# Designing a minibinder against restriction endonuclease subunit S

The target is restriction endonuclease subunit S from Gammaproteobacteria, or possibly one domain of it. Its site is mostly helical and faces an 83-residue binder made of two helices joined by a loop.

Target sequence: MEQVLYKLPDGWEWSNLTDICTPSRKTVEPNPEEQYNYIGLENIESHTGKVISDSPTKGSEISSTKVSFKKGMVLYGKLRPYLNKVVVAKIDGIATTEIIPFECSDAISPDFLAYYLRSQYFVDLAMNNCSGARMPRATTKLFTQIAKVPVTSITEQKRIVEKLDALLTRIDSAIEHLQESVTLADALYASTINEQMMQAIELAGLSTVEKHIEQIQTGTTPPTKQPEFYENGDINWFAPSDFGDHDILFDSNKNSVKKHLMQAKLVSLMLVRSCSSPLARPSVRSVI

Starting binder: MSRKEIREELLKEAIERLKKRREALVEALARLIEEIYEEFAEEDTNPPAQPLVHTTLANRLEVFIEKQEQKMFEELAKYAKLA

Backbone model:
């Protein structure tokens, strides 16, 4: 299907993809005794341009012919374009044949091209130019005849890339802080549940409770032997591992169990709100 | 109280807790993304750059949403194994 082009300002033009970069078809048969920087589709995070691999792969673990690539090439995943798997190679390596390495000319920044190829505009174009129903693959015709890239001076491309990189650094830092807040909240939740379990054991005063204390303290809990609840209204949490076949844990009266579950819900809400970064303010609801 | 009833209450609590956490985290990131886009829009009106900025920011939010949904599913699956 033809690409629907939008109007460009002065100083920009639509260029054919093949006029600004060249697909590499250089193949390699992996040597079983060598280490390779291997990239499969599973090693590329959708949408982000990040590689999820952290170590070389031995050639004995890599079967069949692969494509080779060099640092600075744009690696495009043609299988299921909606997965949006595009990266700029940071080192030399080899990849699955489902990845097309593109060598950029002096007319295009690899980073700028990668941002464009990850855009929803290009993902939609690629999805409209696939073969195969179950496993759509972007066609050779897309890359050789249909795809166009908006191009301007290399200086302007690099300026745009620098701005995008800076914005993403701010967002990725915020995501990291949010994830740290979740990790802290989970640790506090688990610690609070363990503390409430120990208090319930102490208050219950049952002989089977003394046996359960040893098991809880070792971090191994038999499914049928934990007394987990207070009757006196203390806030209680349970770690997910405490909810297996813990039938003995729930022999207490129904009101006591409901009370502890309600308290766990309240503490959970408090921890999420109090551990959130300043970025967790509730004024924004839309995806951009 | 029956074993089944207790498990159902714990599952309800987990669903509610994890949904609220997911909503709060997504709202926090969405607000930051909106602020960043407004800052960019005031500074740069280049038409080809604006779609790249918009889609790039939206992609990060989409990945974050997907990761939070995956984490929620993984946590809830622990309750299913316990059932």
């Amino acid at each position: 299907m033809e690409q629907v082009l939008y109007k460009l300002p002065d100083g920009w033009e639509w260029s054919n993809l093949t006029d600004i970069c060249t697909p590499s078809r250089k193949t390699v048969e992996p040597n079983p005794e060598e280490q390779y920087n291997y990239i499969g589709l599973e090693n590329i995070e959708s949408h982000t341009g990040k590689v999820i691999s952290d170590s070389p792969t031995k050639g004995s673990e890599i079967s069949s012919t692969k494509v080779s690539f060099k640092k600075g090439m744009v690696l495009y995943g043609k299988l299921r374009p909606y997965l949006n798997k595009v990266v700029v190679a940071k080192i030399d390596g080899i990849a699955t044949t489902e990845i097309i390495p593109f060598e950029c000319s002096d007319a295009i920044s690899p980073d700028f091209l990668a941002y464009y190829l990850r855009s929803q505009y290009f993902v939609d174009l690629a999805m409209n130019n696939c073969s195969g129903a179950r496993m759509p693959r972007a066609t050779t015709k897309l890359f050789t005849q249909i795809a166009k890239v908006p191009v301007t001076s290399i200086t302007e491309q690099k300026r745009i890339v620098e701005k995008l990189d800076a914005l993403l650094t701010r967002i990725d830092s915020a995501i990291e802080h949010l994830q740290e807040s979740v990790t802290l909240a989970d640790a506090l939740y688990a610690s609070t549940i363990n503390e409430q379990m120990m208090q319930a054991i102490e208050l219950a005063g049952l002989s089977t409770v003394e046996k359960h204390i040893e098991q809880i303290q070792t971090g191994t809990t038999p499914p049928t032997k934990q007394p987990e609840f207070y009757e006196n209204g203390d806030i209680n949490w349970f770690a997910p591992s405490d909810f297996g076949d813990h039938d003995i844990l729930f022999d207490s009266n129904k009101n006591s169990v409901k009370k502890h579950l309600m308290q766990a819900k309240l503490v959970s809400l408090m921890l999420v709100r109090s551990c959130s970064s300043p970025l967790a303010r509730p004024s924004v609801r839309s995806v951009i | 109280m029956s074993r089944k009833e207790i498990r159902e209450e714990l599952l309800k609590e987990a669903i509610e807790r994890l949904k609220k956490r997911r909503e709060a985290l997504v709202e926090a990131l969405a607000r930051l993304i909106e602020e960043i886009y407004e800052e960019f829009a005031e500074e740069d009106t280049n038409p080809p750059a604006q779609p790249l900025v918009h889609t790039t920011l939206a992609n990060r939010l989409e990945v974050f949403i997907e990761k939070q949904e995956q984490k929620m599913f993984e946590e809830l699956a622990k309750y299913a194994k316990l059932a």

All structures and effects described here come from computation, not from experiment. Each candidate is made from, and compared with, the best design so far, called the parent.

1. What does H54K do in the binder's second helix, where histidine has no lasting contact with the target? Predicted binding is essentially unchanged, and the parent stays. Lysine finds no partner either, which may explain the tolerance, although the binder shifts and loses contact with target H47 and Y189.

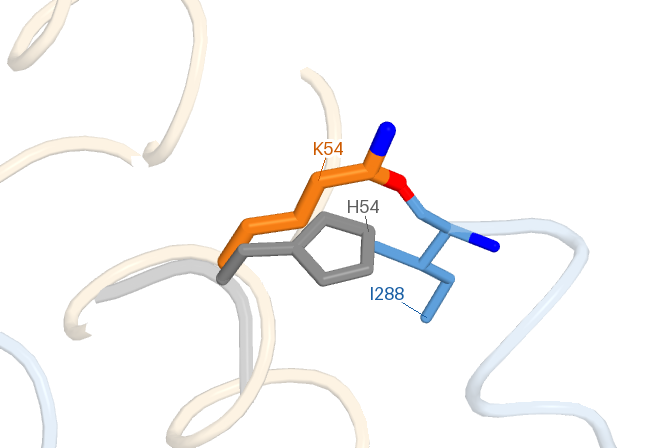
H54K near target I288, with the old side chain gray, the new one orange and the target blue. Dashes in these pictures mark polar contacts in a single prediction; some don't hold up in repeat predictions, and the text doesn't count them.

2. In the first helix, binder L29 rests against target I175, so how does the larger side chain of L29F fare? It comes out far behind in the prediction. Phenylalanine reaches target I171, I175 and L178, but binder R21 loses its packing against target V182. The ring may push the helix out of position.

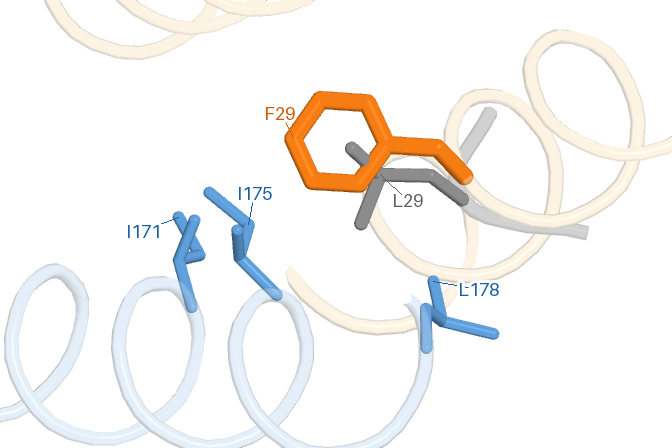
L29F with target I171, I175 and L178.

3. Does E9L matter, when this first-helix glutamate has no stable partner on the target? The substitution is predicted to improve binding and joins the parent. Leucine makes no lasting contact either, but in a shifted pose binder E13 hydrogen-bonds to target Y189 and binder P48 meets target L8. The benefit seems indirect, perhaps through how the helix settles.

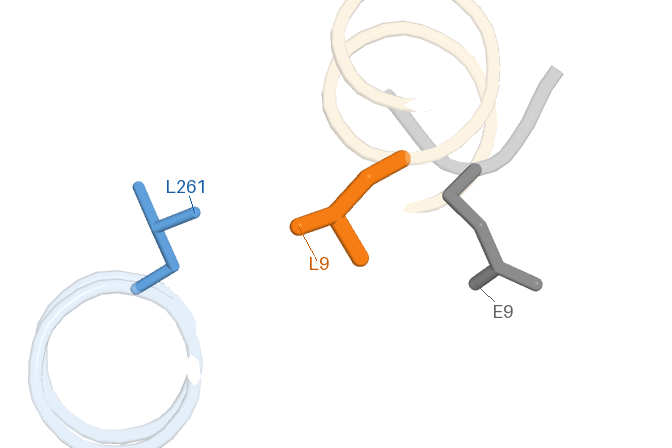
E9L with target L261.

4. Binder R21 lies against target V182 and forms a salt bridge with target D186. What follows from R21N? Predicted binding is greatly reduced. The binder sits differently, and asparagine keeps neither contact, probably because it is too short to span the gap.

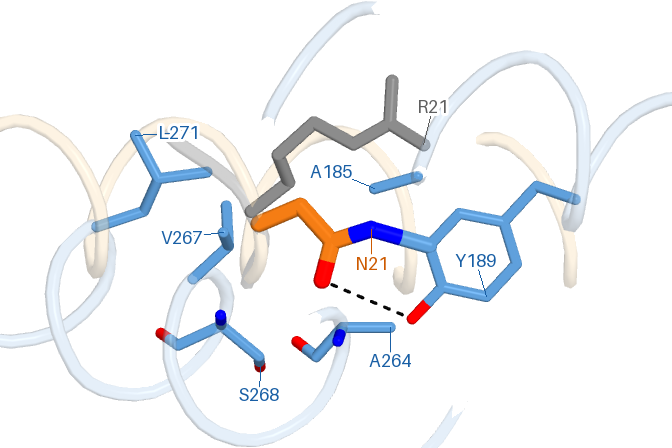
R21N with target A185, Y189, S268 and L271 among the residues drawn.

5. What if L61F adds a ring where leucine has no regular target contact, while F64I removes one that touches target I175? The pair is computed to be strongly unfavorable. The pose changes, with binder I64 still on target I175 and binder F61 unengaged. The second helix may need its original shape, but neither substitution is tested alone.

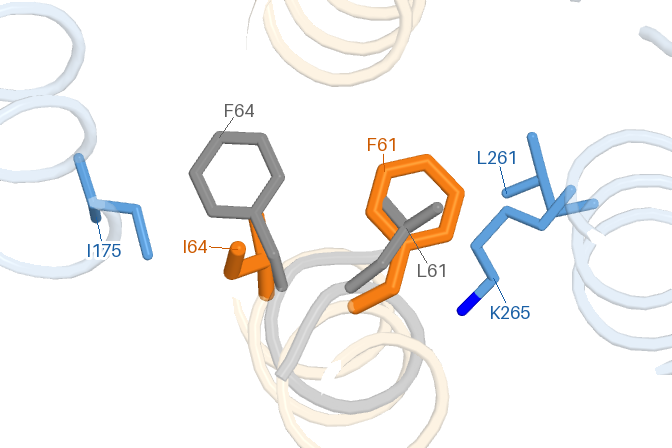
L61F and F64I with target I175, L261 and K265.

6. How do R3K and R21Q fare together, when the parent's R3 has no settled partner and its R21 holds target V182 and D186? This candidate comes out behind in the prediction. Lysine grazes target W237, while glutamine keeps the V182 contact and hydrogen-bonds to D186. Glutamine's extra reach may explain a milder loss than with asparagine, though R3K clouds the comparison.

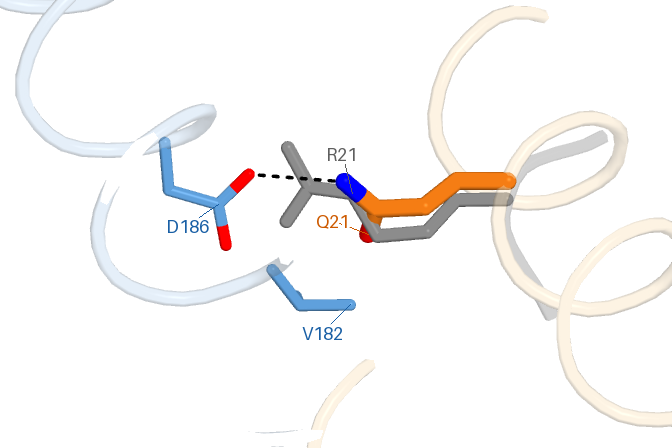
R21Q with target V182 and D186.

7. Binder R17 leans on the ring of target Y189, so what does R17P bring? It is predicted to impair binding severely. The contact disappears and the binder adopts another pose. Proline lacks the backbone hydrogen that a helix uses for bonding, so it probably distorts the first helix too.

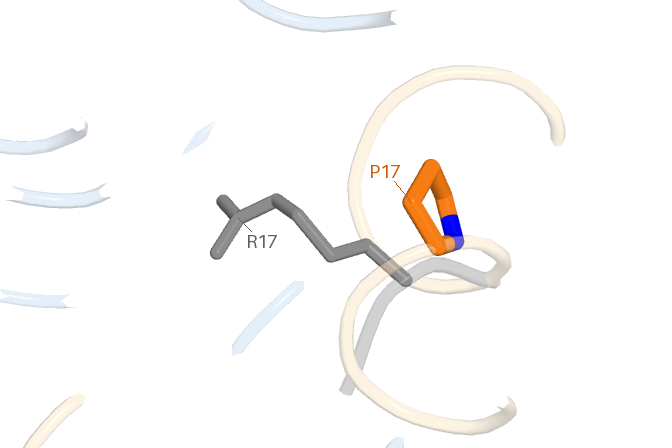
R17P, with no target residue near enough to draw.

8. What about reversing a charge with R3E, where the parent's arginine has no consistent target contact? Predicted binding is reduced. Glutamate is also unengaged, so its own contacts offer no explanation. Elsewhere, binder R60 gains a hydrogen bond to the backbone of target T48, but the contacts that arrived with E9L vanish.

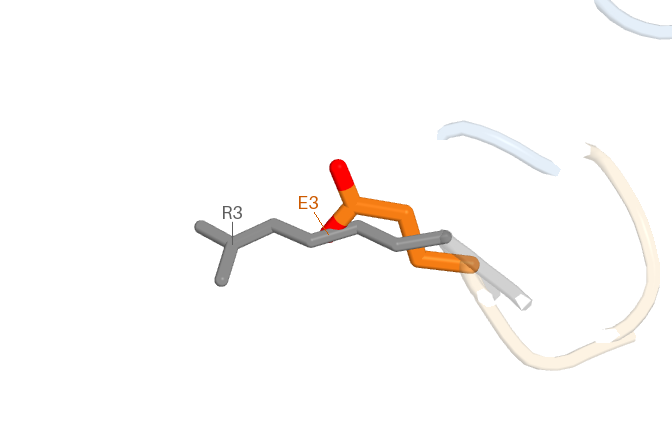
R3E, with no target residue within drawing range.

9. Binder E39 forms a salt bridge with target R170, and binder L57 sits against target I171. Where do E39T and L57I leave the design? Far behind in the prediction. In a changed pose, threonine loses the bridge and isoleucine only brushes I171. The missing charge could be responsible, as could the beta-branched side chains, which suit helices less well.

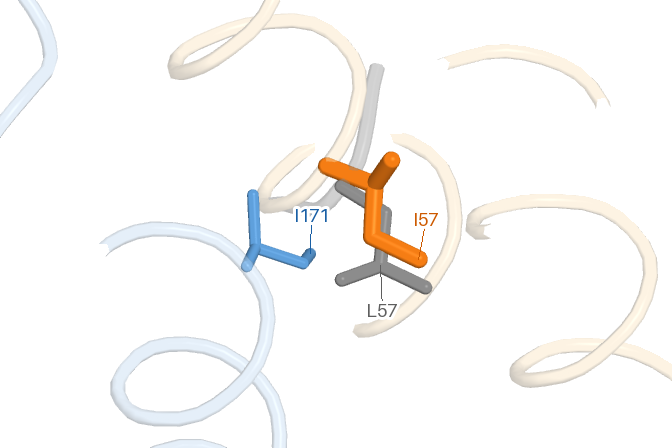
L57I with target I171.

10. What happens when K20R, at a position without a regular target partner, accompanies R60T, whose arginine touches target T48, L168 and I171 and pairs with D172 near the positive K50? The combination is predicted to be very harmful. The binder repositions, and threonine retains only I171. Losing arginine's reach and charge is the likeliest cause, although K20R may contribute.

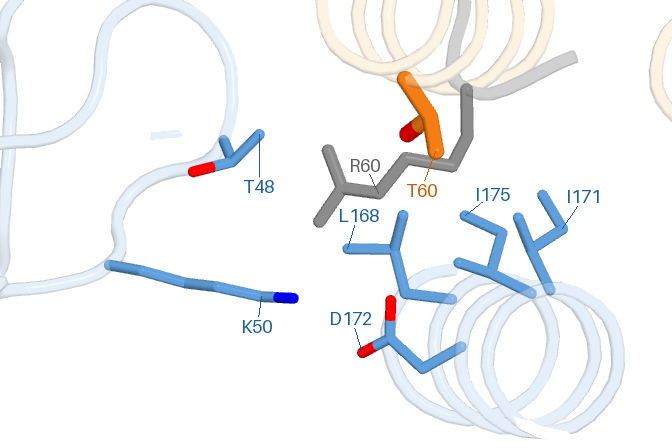
R60T with target T48, K50, L168, I171, D172 and I175.

11. Binder K78, late in the second helix, has no persistent target contact, so how is K78Y received? It is computed to be highly unfavorable. Tyrosine gains no stable partner, leaving the cause unclear. The accompanying shift may matter, since it removes the contacts gained with E9L and brings binder E75 near target D186, both negative.

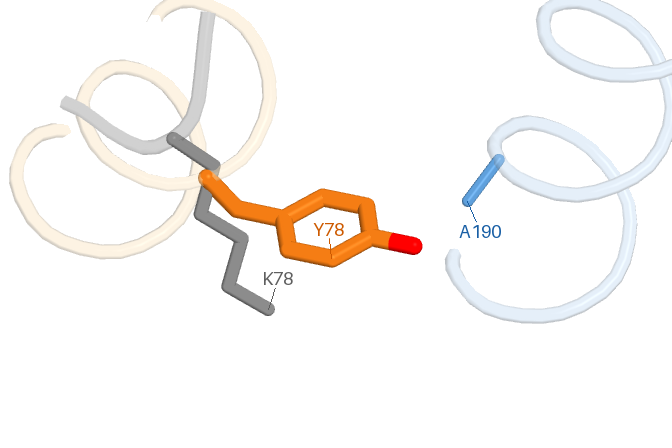
K78Y with target A190.

12. Does the charge reversal K20E make a difference, given that this lysine has no firm contact with the target? Predicted binding is sharply reduced. Glutamate is likewise unpartnered, yet the pose changes. Direct contacts do not account for this result.

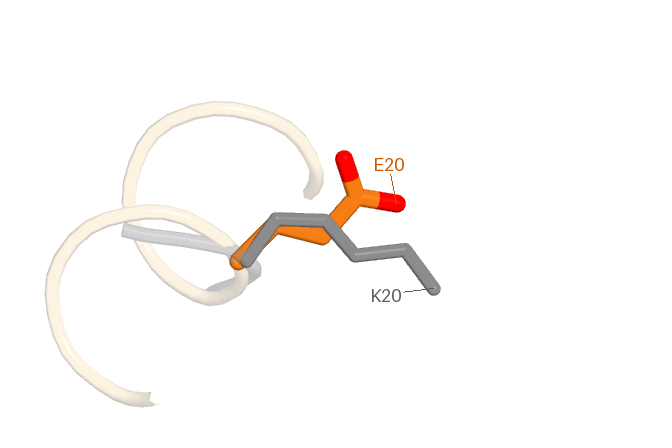
K20E, with no target residue close enough to show.

13. Binder I36 nestles among target L167, R170 and I171. What is the effect of I36P? The candidate comes out far behind in the prediction. The binder can no longer be placed reliably on the target, probably because proline both disturbs the helix and removes hydrophobic packing.

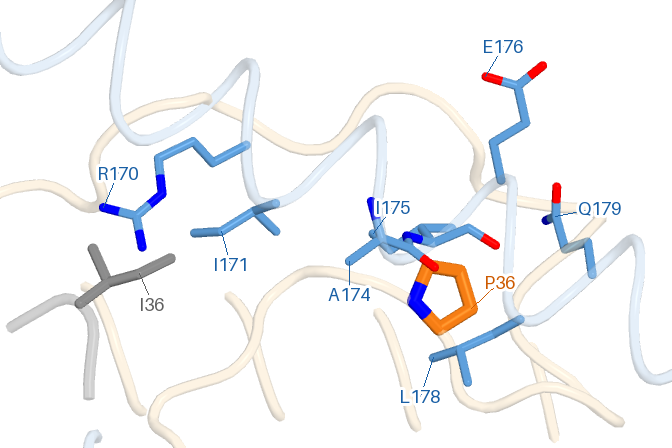
I36P laid onto the parent's pose, with target residues including R170, I171 and I175.

14. Binder E39 and E43 form salt bridges with target R170 and K163, respectively, so what do E39R and E43N do together? They are predicted to impair binding greatly. In an altered pose, each new side chain only skims the former partner. This positive stretch of the target probably prefers acids, consistent with the candidate carrying E39T.

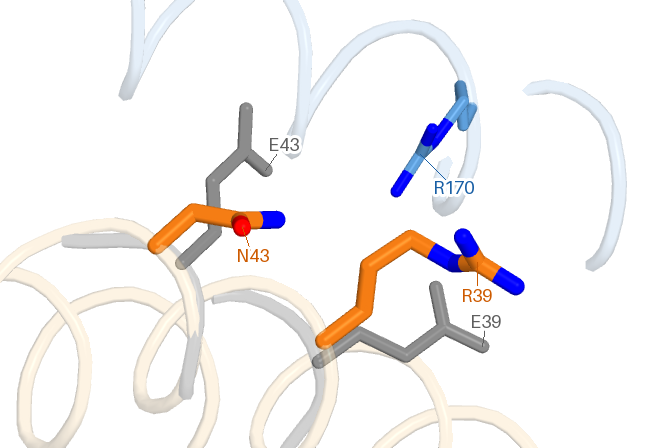
E39R and E43N with target R170.

15. Binder L25 contacts target L178 and V182, while binder T55 touches target S119 and hydrogen-bonds to the backbone of Q120. How do L25A and T55D fare? Predicted binding is improved, and both are kept. In a new pose, alanine only grazes leucine's partners, while aspartate lies against target S119 and Q120 and hydrogen-bonds to the backbone of Q120 and Y121. Aspartate suits exposed backbone NH groups, and alanine may allow the repositioning, but their contributions cannot be separated.

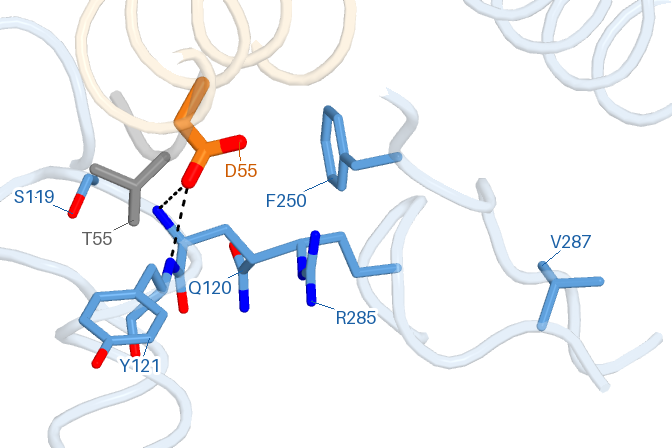
T55D with target residues including S119, Q120 and Y121.

The best design carries E9L, L25A and T55D. It comes out far ahead of the start in the prediction, with a confidently modelled interface.

Final binder: MSRKEIRELLLKEAIERLKKRREAAVEALARLIEEIYEEFAEEDTNPPAQPLVHDTLANRLEVFIEKQEQKMFEELAKYAKLA

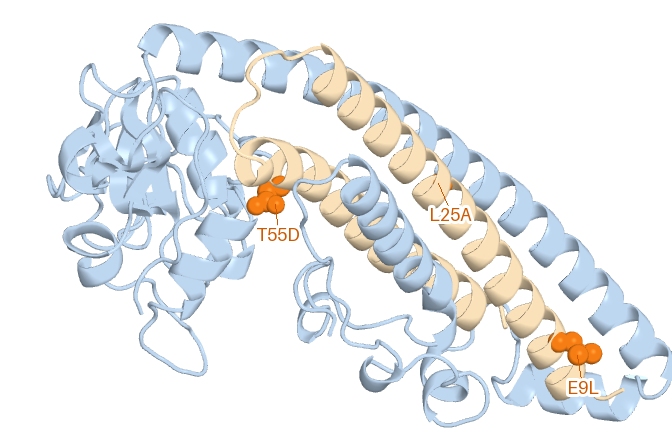
The final complex, with the target pale blue, the binder pale orange and the substituted side chains as orange spheres.

The predictions favor a hydrophobic face along target L164 to L178, supplied by binder L29, I33, I36, F40, V53, T56, L57 and F64. Fit seems to count for more than bulk, as L29F suggests.

Around that face, they favor an acid at binder position 39 opposite target R170, and arginine at 60 opposite target D172. Aspartate at binder 55, beside the backbone of target Q120 and Y121, is favored together with alanine at 25, as is leucine at 9. Binder 21 appears to need a long polar side chain: in the final pose its arginine meets target S181, V182 and A185, while binder R22 takes over the bridge to target D186.

The predictions argue against proline within the first helix, against shortening the charged side chains that reach the target, and against assuming that positions without direct contacts, such as binder 3, 20 and 78, are free to change.